# Fitting a minibinder to an SCP domain-containing protein

How does a small helical protein grip a surface where aromatic rings lie among charged and polar groups? Burying a ring is usually favorable, but burying a charge costs energy unless a partner replaces the water it loses. This site, on an SCP domain-containing protein from Persicobacter, poses that problem for a 78-residue minibinder. All structures and outcomes here are computed predictions, and none comes from an experiment.

Target sequence: MTKIYFSILLFLLPFYSVRQKNEMKSYLEIVNAYRASKDLAPLKWDNYMYSFAQKRAEALQYEYSTAHFSKDWKINIQRQDDIRLNPIDVWMESPEYKKNLNSPYLVSSCIAKYEVEGTTYYVQLFR

Starting binder: MSRLSKIYGITTPEGAFDALKDGFSPEQQKQARIDVNDLFFAASTASVFARAGRDEKAREAAQSAIDVLASFLERVDR

Structure prediction before any mutation:
């Protein structure tokens, strides 16, 4: 009984991971629609940065900060309890984060989220 | 040889690149700058987990930094 439940859960884990990534890709499509309205090239989805973004999103629960030593990667972060909020709308209201969304110099991006105890943390990386 | 000894004591991505650049071609220097950038991003994440007492998560995040460094060394050493 317990071994069967555990095996079923392990089978489902890759499926849930793909669903979350696809949801985050749809958020990047929202960013790219905005960029198209400003005659900017779309940002390409970046699988390499995605794993870094996932780990950073989980880490935000312990230290909510954009501080990092990377000069080449740009970062937007969001912490929210309201599941109705779209993080793209929030970032559009921040001059600092909006600069990353509007940059003509960035080429690719990814978005990750981490949910814990009713709070959602988002990380968007750009390069 | 001396390229590896120059890595010790490095605390910033710029310092790491400066220490390595003398032995590299222009293309190797470009790739090394990318690798150093990614290394420090991963290490920053691992440091947050370590400060929070999440040792297994810190090790997982640090593995990303180790993987970047291993790939860099493979390219340098052929």
């Amino acid at each position: 009984m317990t071994k069967i439940y555990f095996s079923i859960l392990l089978f489902l884990l890759p499926f849930y991971s793909v669903r979350q990534k696809n949801e985050m890709k749809s958020y990047l499509e929202i960013v790219n629609a905005y960029r198209a309205s400003k005659d900017l090239a779309p940002l390409k989805w970046d699988n390499y940065m995605y794993s870094f973004a996932q780990k950073r999103a989980e880490a935000l629960q312990y230290e909510y900060s954009t501080a990092h030593f990377s000069k080449d990667w740009k970062i937007n972060i969001q912490r929210q309890d309201d599941i109705r909020l779209n993080p793209i709308d929030v970032w559009m209201e921040s001059p600092e984060y909006k600069k990353n969304l509007n940059s003509p110099y960035l080429v690719s991006s990814c978005i990750a989220k981490y949910e814990v105890e009713g709070t959602t943390y988002y990380v968007q990386l750009f390069r | 040889m001396s390229r590896l000894s120059k890595i010790y004591g490095i605390t910033t991505p710029e310092g790491a690149f400066d220490a390595l650049k003398d032995g590299f071609s222009p293309e190797q220097q470009k790739q090394a700058r990318i690798d150093v950038n990614d290394l420090f991003f991963a290490a920053s994440t691992a440091s947050v987990f370590a400060r929070a007492g999440r040792d297994e998560k810190a090790r997982e995040a640090a593995q990303s930094a180790i993987d970047v460094l291993a790939s860099f060394l493979e390219r340098v050493d052929r």

Each round mutates the incumbent, the best binder so far, which stays in place unless the variant is predicted to bind better. Mutation names always refer to the binder.

## Round 1

Problem: What does N37K, in helix 3, do to the starting design?

Solution: The variant is predicted to bind worse. Binder Asn37 hydrogen-bonds to target Ser70 and the backbone of Lys71 and Asp72. A long, charged lysine may fit this loop less well than a compact amide, though the variant has no reliable modelled position to confirm it.

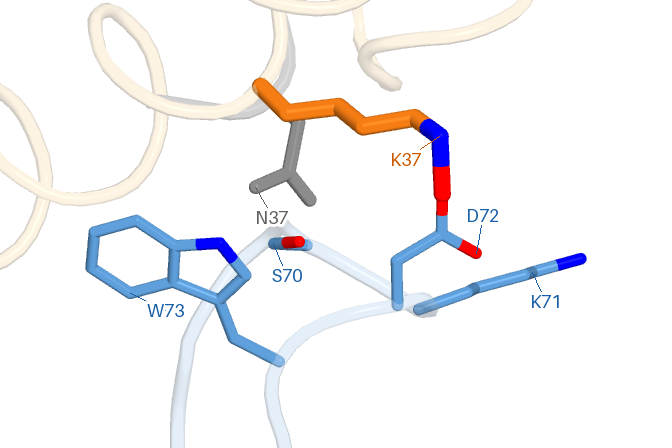
N37K beside target Ser70, Lys71, Asp72 and Trp73, with the old side chain gray, the new one orange and target residues blue. Throughout, dashed lines are the polar contacts of just the one model drawn; the text follows the consensus of the predictions, so the two can differ.

## Round 2

Problem: How does the binder fare with F41Q+V48M, both in helix 3?

Solution: Predicted binding is far worse, and the binder's placement becomes uncertain. Its Phe41 normally nestles among target Phe52, Arg56, His68, Ser70, Trp73 and Leu125, while its Val48 meets target Ala59 and Glu63. A polar glutamine probably suits that ring-rich pocket poorly, but the methionine could share the blame.

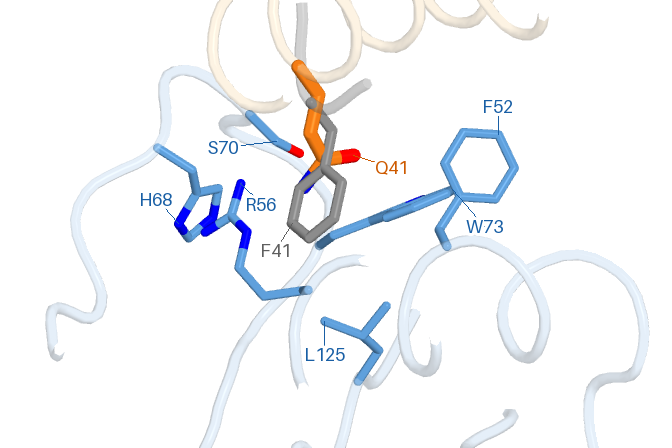
F41Q, laid onto the earlier pose, among target Phe52, Arg56, His68 and Trp73.

## Round 3

Problem: What happens with F41Y alone, which adds a hydroxyl to the ring?

Solution: This design is predicted to bind far worse. No dependable complex emerges to replace the one with binder Phe41 in the pocket. The likely explanation is that the space near target Trp73 and Leu125 lacks either room or a hydrogen-bond partner for the hydroxyl.

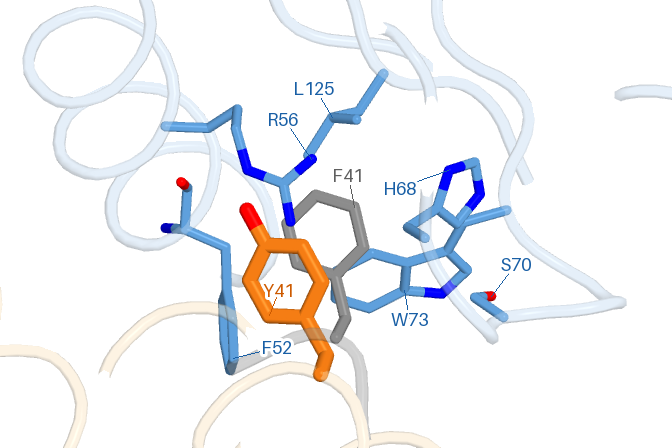
F41Y, laid onto the earlier pose, among target Phe52, Trp73 and Leu125.

## Round 4

Problem: What follows from F41H+A61F, in helices 3 and 4?

Solution: Binding is expected to be far worse, with no clear docking arrangement. Histidine offers the pocket a smaller, more polar ring than binder Phe41. Binder Ala61 only grazes target Lys55, and a phenylalanine there might crowd the interface. The two effects cannot be separated.

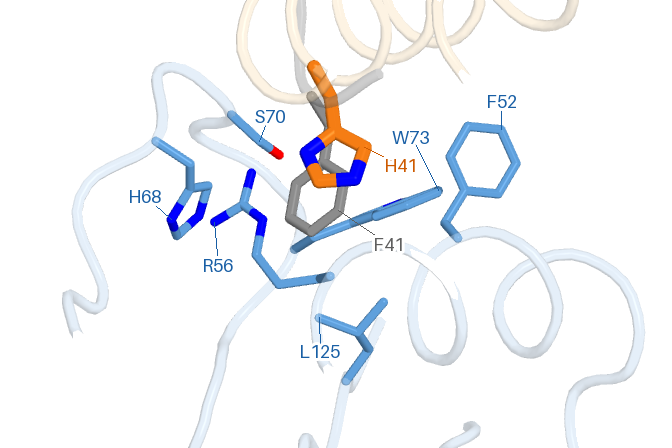
F41H, laid onto the earlier pose, among target Phe52, His68 and Trp73.

## Round 5

Problem: How does A52K+R54E, at the end of helix 3 and in the next loop, compare?

Solution: The pair is predicted to bind far worse. Binder Ala52 and Arg54 both rest against target Tyr62, and the arginine also hydrogen-bonds to it. Added bulk and a charge reversal near target Glu58 and Glu63 may disturb this patch, although the new geometry is unresolved.

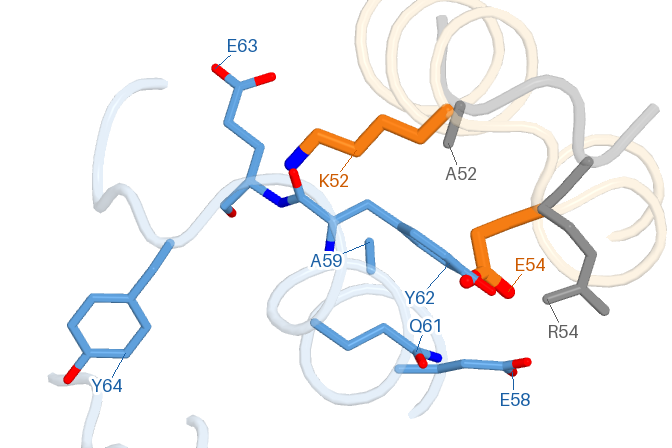
A52K+R54E, laid onto the earlier pose, near target Glu58, Tyr62 and Glu63.

## Round 6

Problem: What is the effect of F40Q+F49M, replacing two rings on helix 3?

Solution: Modelled binding becomes far worse, and the binder finds no convincing position. In the incumbent, Phe40 lies against target Phe69, and Phe49 against target Glu58, Ala59 and Tyr62. Flexible side chains plausibly cover these surfaces less well than flat rings, but either mutation could dominate.

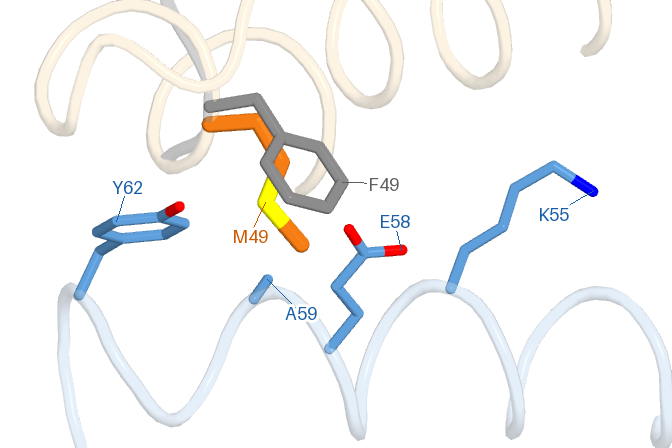
F49M, laid onto the earlier pose, near target Glu58, Ala59 and Tyr62.

## Round 7

Problem: What about F40L+F49Y at the same positions?

Solution: This variant is predicted to bind worse. Leucine keeps a nonpolar group for target Phe69, and tyrosine keeps a ring for target Tyr62, which may be why the loss is milder than in round 6. The modelled complex is too uncertain to show whether those contacts survive.

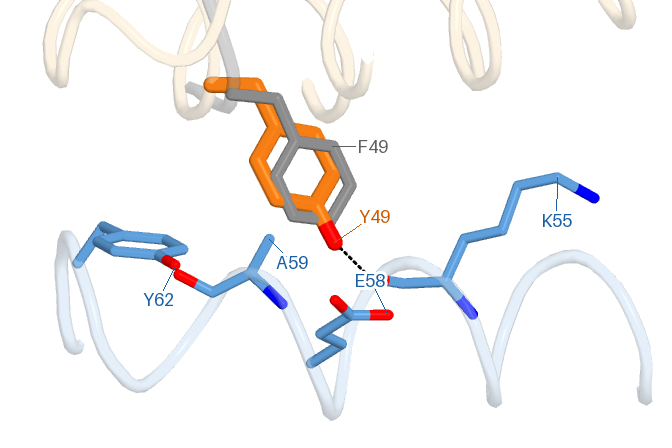
F49Y near target Lys55, Glu58, Ala59 and Tyr62.

## Round 8

Problem: How does D38I+F49Y, both in helix 3, turn out?

Solution: It is predicted to bind better and becomes the incumbent. Binder Asp38 touches target Tyr48 and Trp73 and hydrogen-bonds to the former. Isoleucine gives up that bond, touches both rings and also reaches target Phe52. Binder Tyr49 stays against target Ala59 and Tyr62, trading contact with Glu58 for a hydrogen bond to the Lys55 backbone.

Removing a charge from aromatic surroundings may help, although neither mutation is tested alone. The gain comes even as binder Phe40 loses its contact with target Phe69.

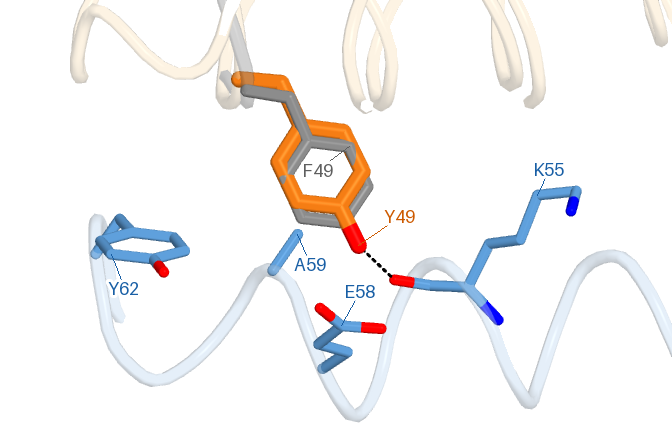
F49Y beside target Lys55, Glu58, Ala59 and Tyr62.

## Round 9

Problem: What comes of P13E+F24L, in helix 2 and a loop?

Solution: Predicted binding is better, and both mutations are carried forward. Binder Pro13 leans on target Phe69 and Ser70. Glutamate instead hydrogen-bonds to target Ser70 and the Lys71 backbone, though it sits near the like charge of Asp72. Binder Asn37 also gains a hydrogen bond to that aspartate.

Binder position 24 has no consistent target contact before or after. The new bonds are a tempting explanation, but an indirect effect of the leucine remains possible.

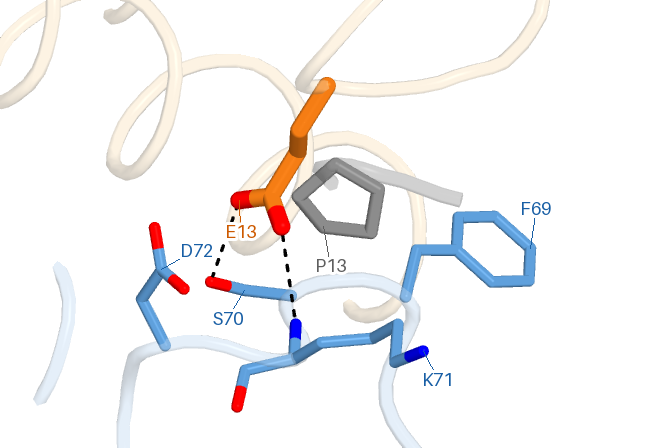
P13E beside target Phe69, Ser70, Lys71 and Asp72.

## Round 10

Problem: What does A52M do on its own, at the end of helix 3?

Solution: The design is predicted to bind far worse. Methionine touches target Tyr62 as alanine does, and binder Ser47 even gains contact with target Phe69. These contacts do not explain the loss, though the position may have little tolerance for a long side chain.

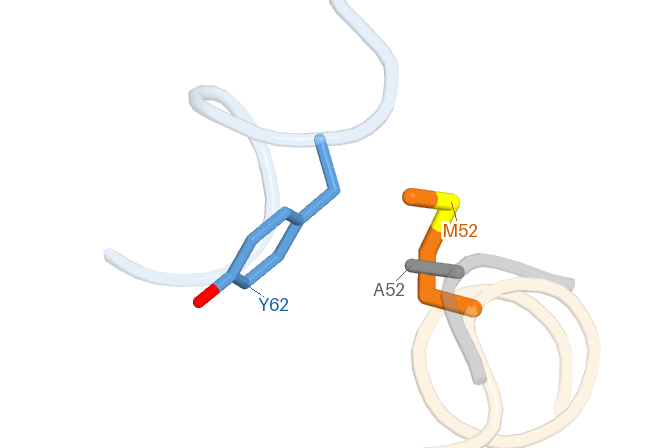
A52M beside target Tyr62.

## Round 11

Problem: How does the incumbent respond to I38D+F41Q?

Solution: Far worse binding is predicted, with no trustworthy placement. Binder Ile38 and Phe41 both contact target Phe52 and Trp73, and the phenylalanine now reaches target Ile75 as well. A charge and an amide here would probably shed water for little return, but their separate costs are unknown.

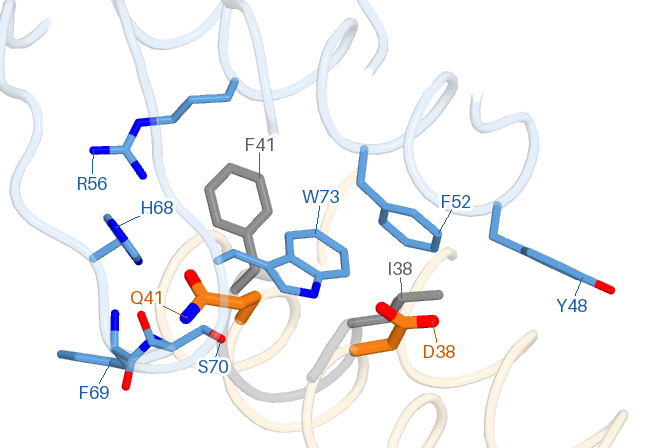
I38D+F41Q, laid onto the earlier pose, among target Tyr48, Phe52 and Trp73.

## Round 12

Problem: Where does R33Q+F41L, both in helix 3, leave the design?

Solution: It is expected to bind far worse. Binder Leu41 retains target Arg56, Trp73 and Leu125 but loses Phe52, His68 and Ile75, suggesting that it underfills the pocket. Binder Gln33 lacks the arginine's glancing contact with target Asp72, and binder Glu13 loses its hydrogen bonds to the same loop, so the leucine may not be solely responsible.

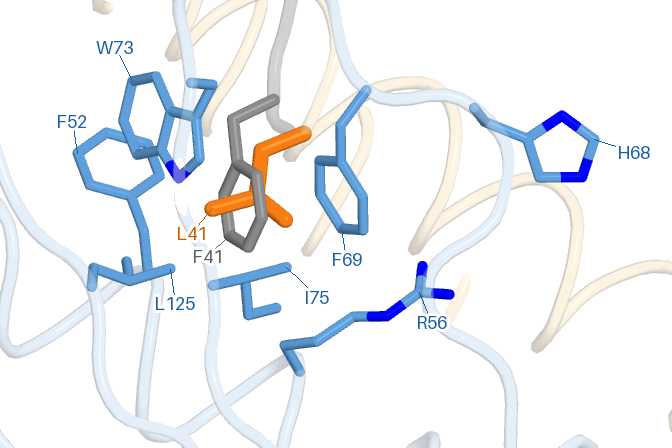
F41L among target Phe52, Arg56, His68, Trp73, Ile75 and Leu125.

## Round 13

Problem: What happens when I38G removes a side chain from helix 3?

Solution: The variant is predicted to bind better and takes over as incumbent. Where isoleucine presses against target Tyr48, Phe52 and Trp73, glycine only brushes them. The contacts alone do not account for the gain. Glycine usually destabilizes a helix, but here the absence of a side chain may let the helix settle more comfortably against these rings.

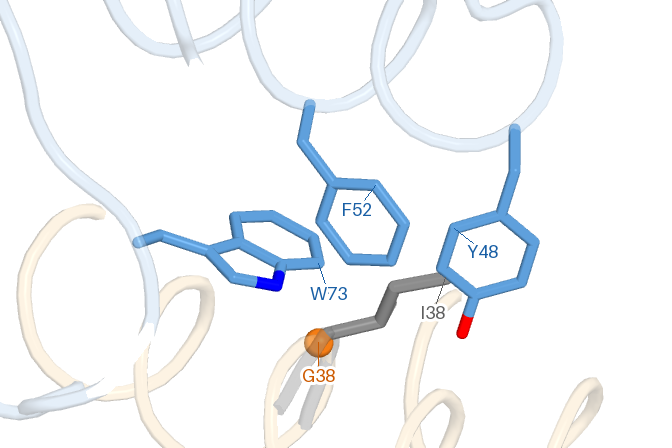
I38G beside target Tyr48, Phe52 and Trp73.

## Round 14

Problem: What results from A52G+A61P, in helices 3 and 4?

Solution: Computed binding is worse. Binder Gly52 merely skims target Tyr62 and Glu63, while binder Pro61, like the alanine, hardly reaches target Lys55. Binder Glu60 gains a salt bridge to that lysine, but binder Ala65 loses target Phe52. Both glycine and proline tend to weaken helices, which may add to the cost of lost packing.

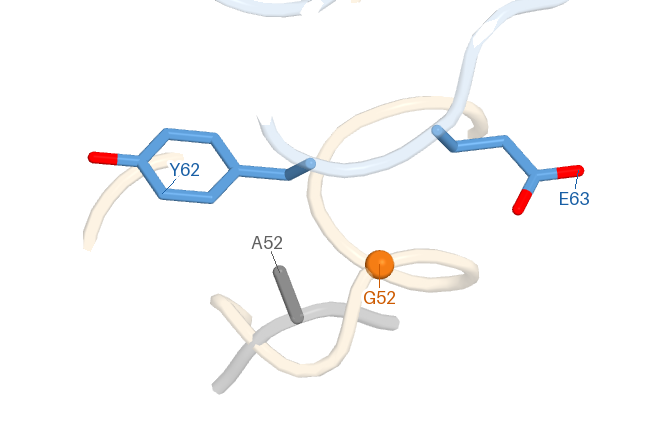
A52G beside target Tyr62 and Glu63.

## Round 15

Problem: How does F41M+V48Y, along helix 3, perform?

Solution: The model predicts far worse binding. Binder Met41 keeps target Phe52, Arg56 and Trp73 but gives up His68, Ile75 and Leu125. The binder's new Tyr48 preserves the valine's contacts, adds target Arg56 and hydrogen-bonds to the backbone of Ser65 and Ala67. Those additions may fail to offset a poorly filled pocket, or the tyrosine may carry a cost of its own.

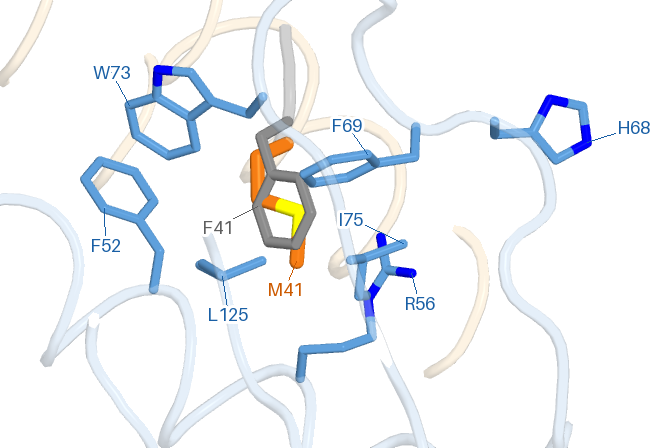
F41M among target Phe52, Arg56, His68, Trp73, Ile75 and Leu125.

## Round 16

Problem: What do the neighboring mutations F40A+F41R do?

Solution: Together they make predicted binding far worse and leave the binder's position in doubt. Alanine removes the ring that, in this incumbent, again meets target Phe69. Arginine brings a positive charge to a largely nonpolar pocket bordered by target Arg56. Either could be costly.

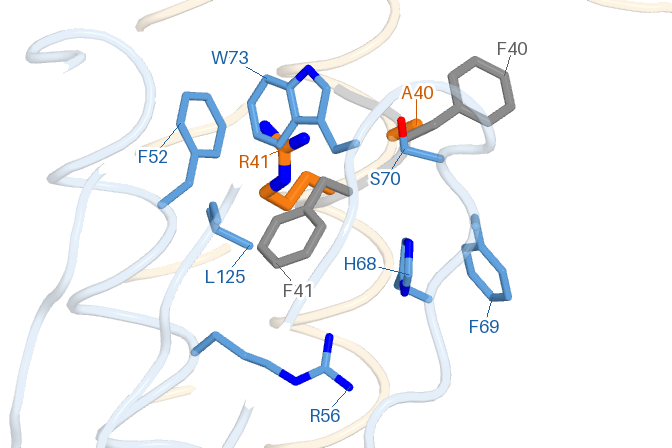
F40A+F41R, laid onto the earlier pose, near target Phe52, Arg56, Phe69 and Trp73.

## Round 17

Problem: How does F40I+K57R, in helices 3 and 4, compare?

Solution: This design is predicted to bind worse. Binder Ile40 still touches target Phe69, and binder Arg57 keeps the salt bridge to target Glu58. However, binder Ala43 and Ser44 lose contact with Phe69, and hydrogen bonds to that target loop rearrange. A branched side chain may support the loop less well than a ring, though the arginine's role is not isolated.

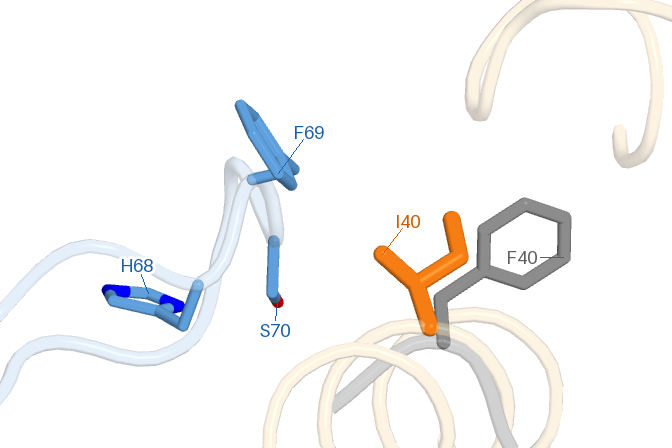
F40I beside target His68, Phe69 and Ser70.

## Round 18

Problem: What happens when E13P+Y49F restores two starting residues?

Solution: Predicted binding is about the same, so the incumbent stays. Binder Pro13 touches target Lys71, losing the glutamate's hydrogen bonds but also its repulsion with target Asp72. Binder Phe49 exchanges the bond to the target's Lys55 backbone for contact with Glu58.

Binder Asn37 gains hydrogen bonds to target Ser70 and the backbone of Lys71 and Asp72, perhaps compensating. Unless the two reversions cancel, the earlier gains may owe more to D38I and F24L.

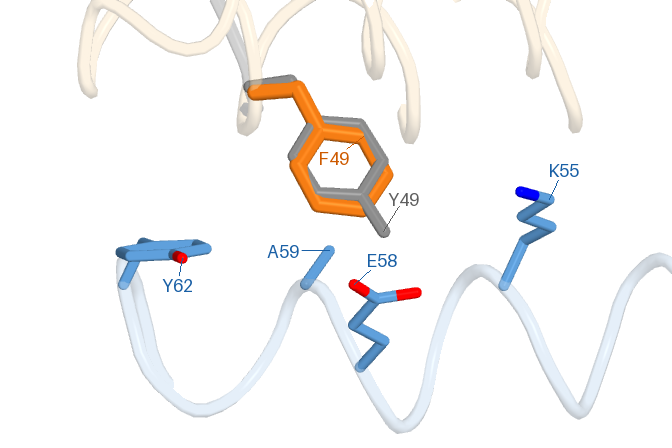
Y49F near target Lys55, Glu58, Ala59 and Tyr62.

## Round 19

Problem: What is the result of N37L+G38D, in helix 3?

Solution: The variant is predicted to bind far worse, and its docking cannot be trusted. Leucine cannot reproduce the side-chain hydrogen bond from binder Asn37 to target Asp72. Aspartate returns bulk and charge beside target Tyr48, Phe52 and Trp73. Both changes plausibly contribute.

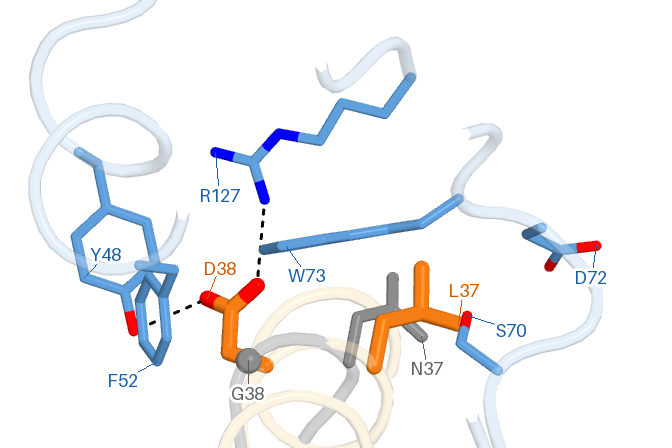
N37L+G38D near target Tyr48, Phe52, Asp72 and Trp73.

## What this target wants from a binder

The best design comes from round 13. It carries P13E+F24L+D38G+F49Y, has a confidently modelled interface and is predicted to bind far better than the start.

Final binder: MSRLSKIYGITTEEGAFDALKDGLSPEQQKQARIDVNGLFFAASTASVYARAGRDEKAREAAQSAIDVLASFLERVDR

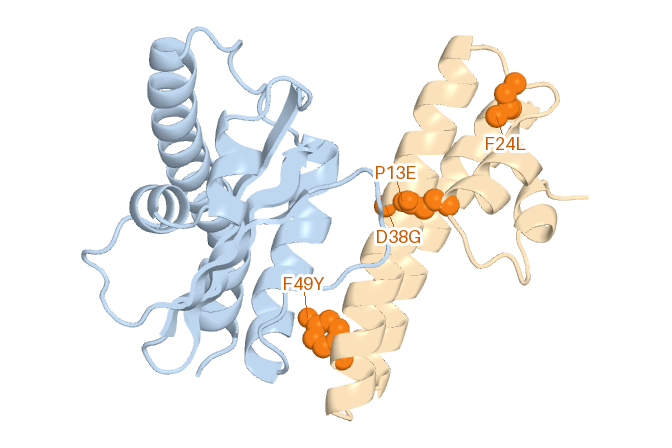
The final complex, with the target pale blue, the binder pale orange and side chains that differ from the start as orange spheres.

The predictions favor an interface carried by binder helix 3, with Phe41 filling the pocket formed by target Phe52, Arg56, His68, Trp73, Ile75 and Leu125. Every variant that replaces it is predicted to bind far worse, although only tyrosine is tested alone. Nearby, binder position 38 does best with glycine, which beats isoleucine in a direct comparison. Binder position 37 favors asparagine, a compact hydrogen-bonding partner for the target loop, and paired mutations suggest keeping phenylalanine at binder position 40, against target Phe69.

Toward target Tyr62, the predictions favor alanine at binder position 52 and accept either phenylalanine or tyrosine at 49. Binder Arg51 and Lys57 form salt bridges with target Glu63 and Glu58, and binder Arg54 hydrogen-bonds to Tyr62, but their individual value is untested. Binder position 13 appears more permissive.

The changes to avoid in the binder, on these predictions, are any substitution at 41, lysine at 37, a long side chain at 52 and probably a charge at 38. Fit appears to matter more than extra contacts, since several variants gain interactions and are still predicted to bind worse.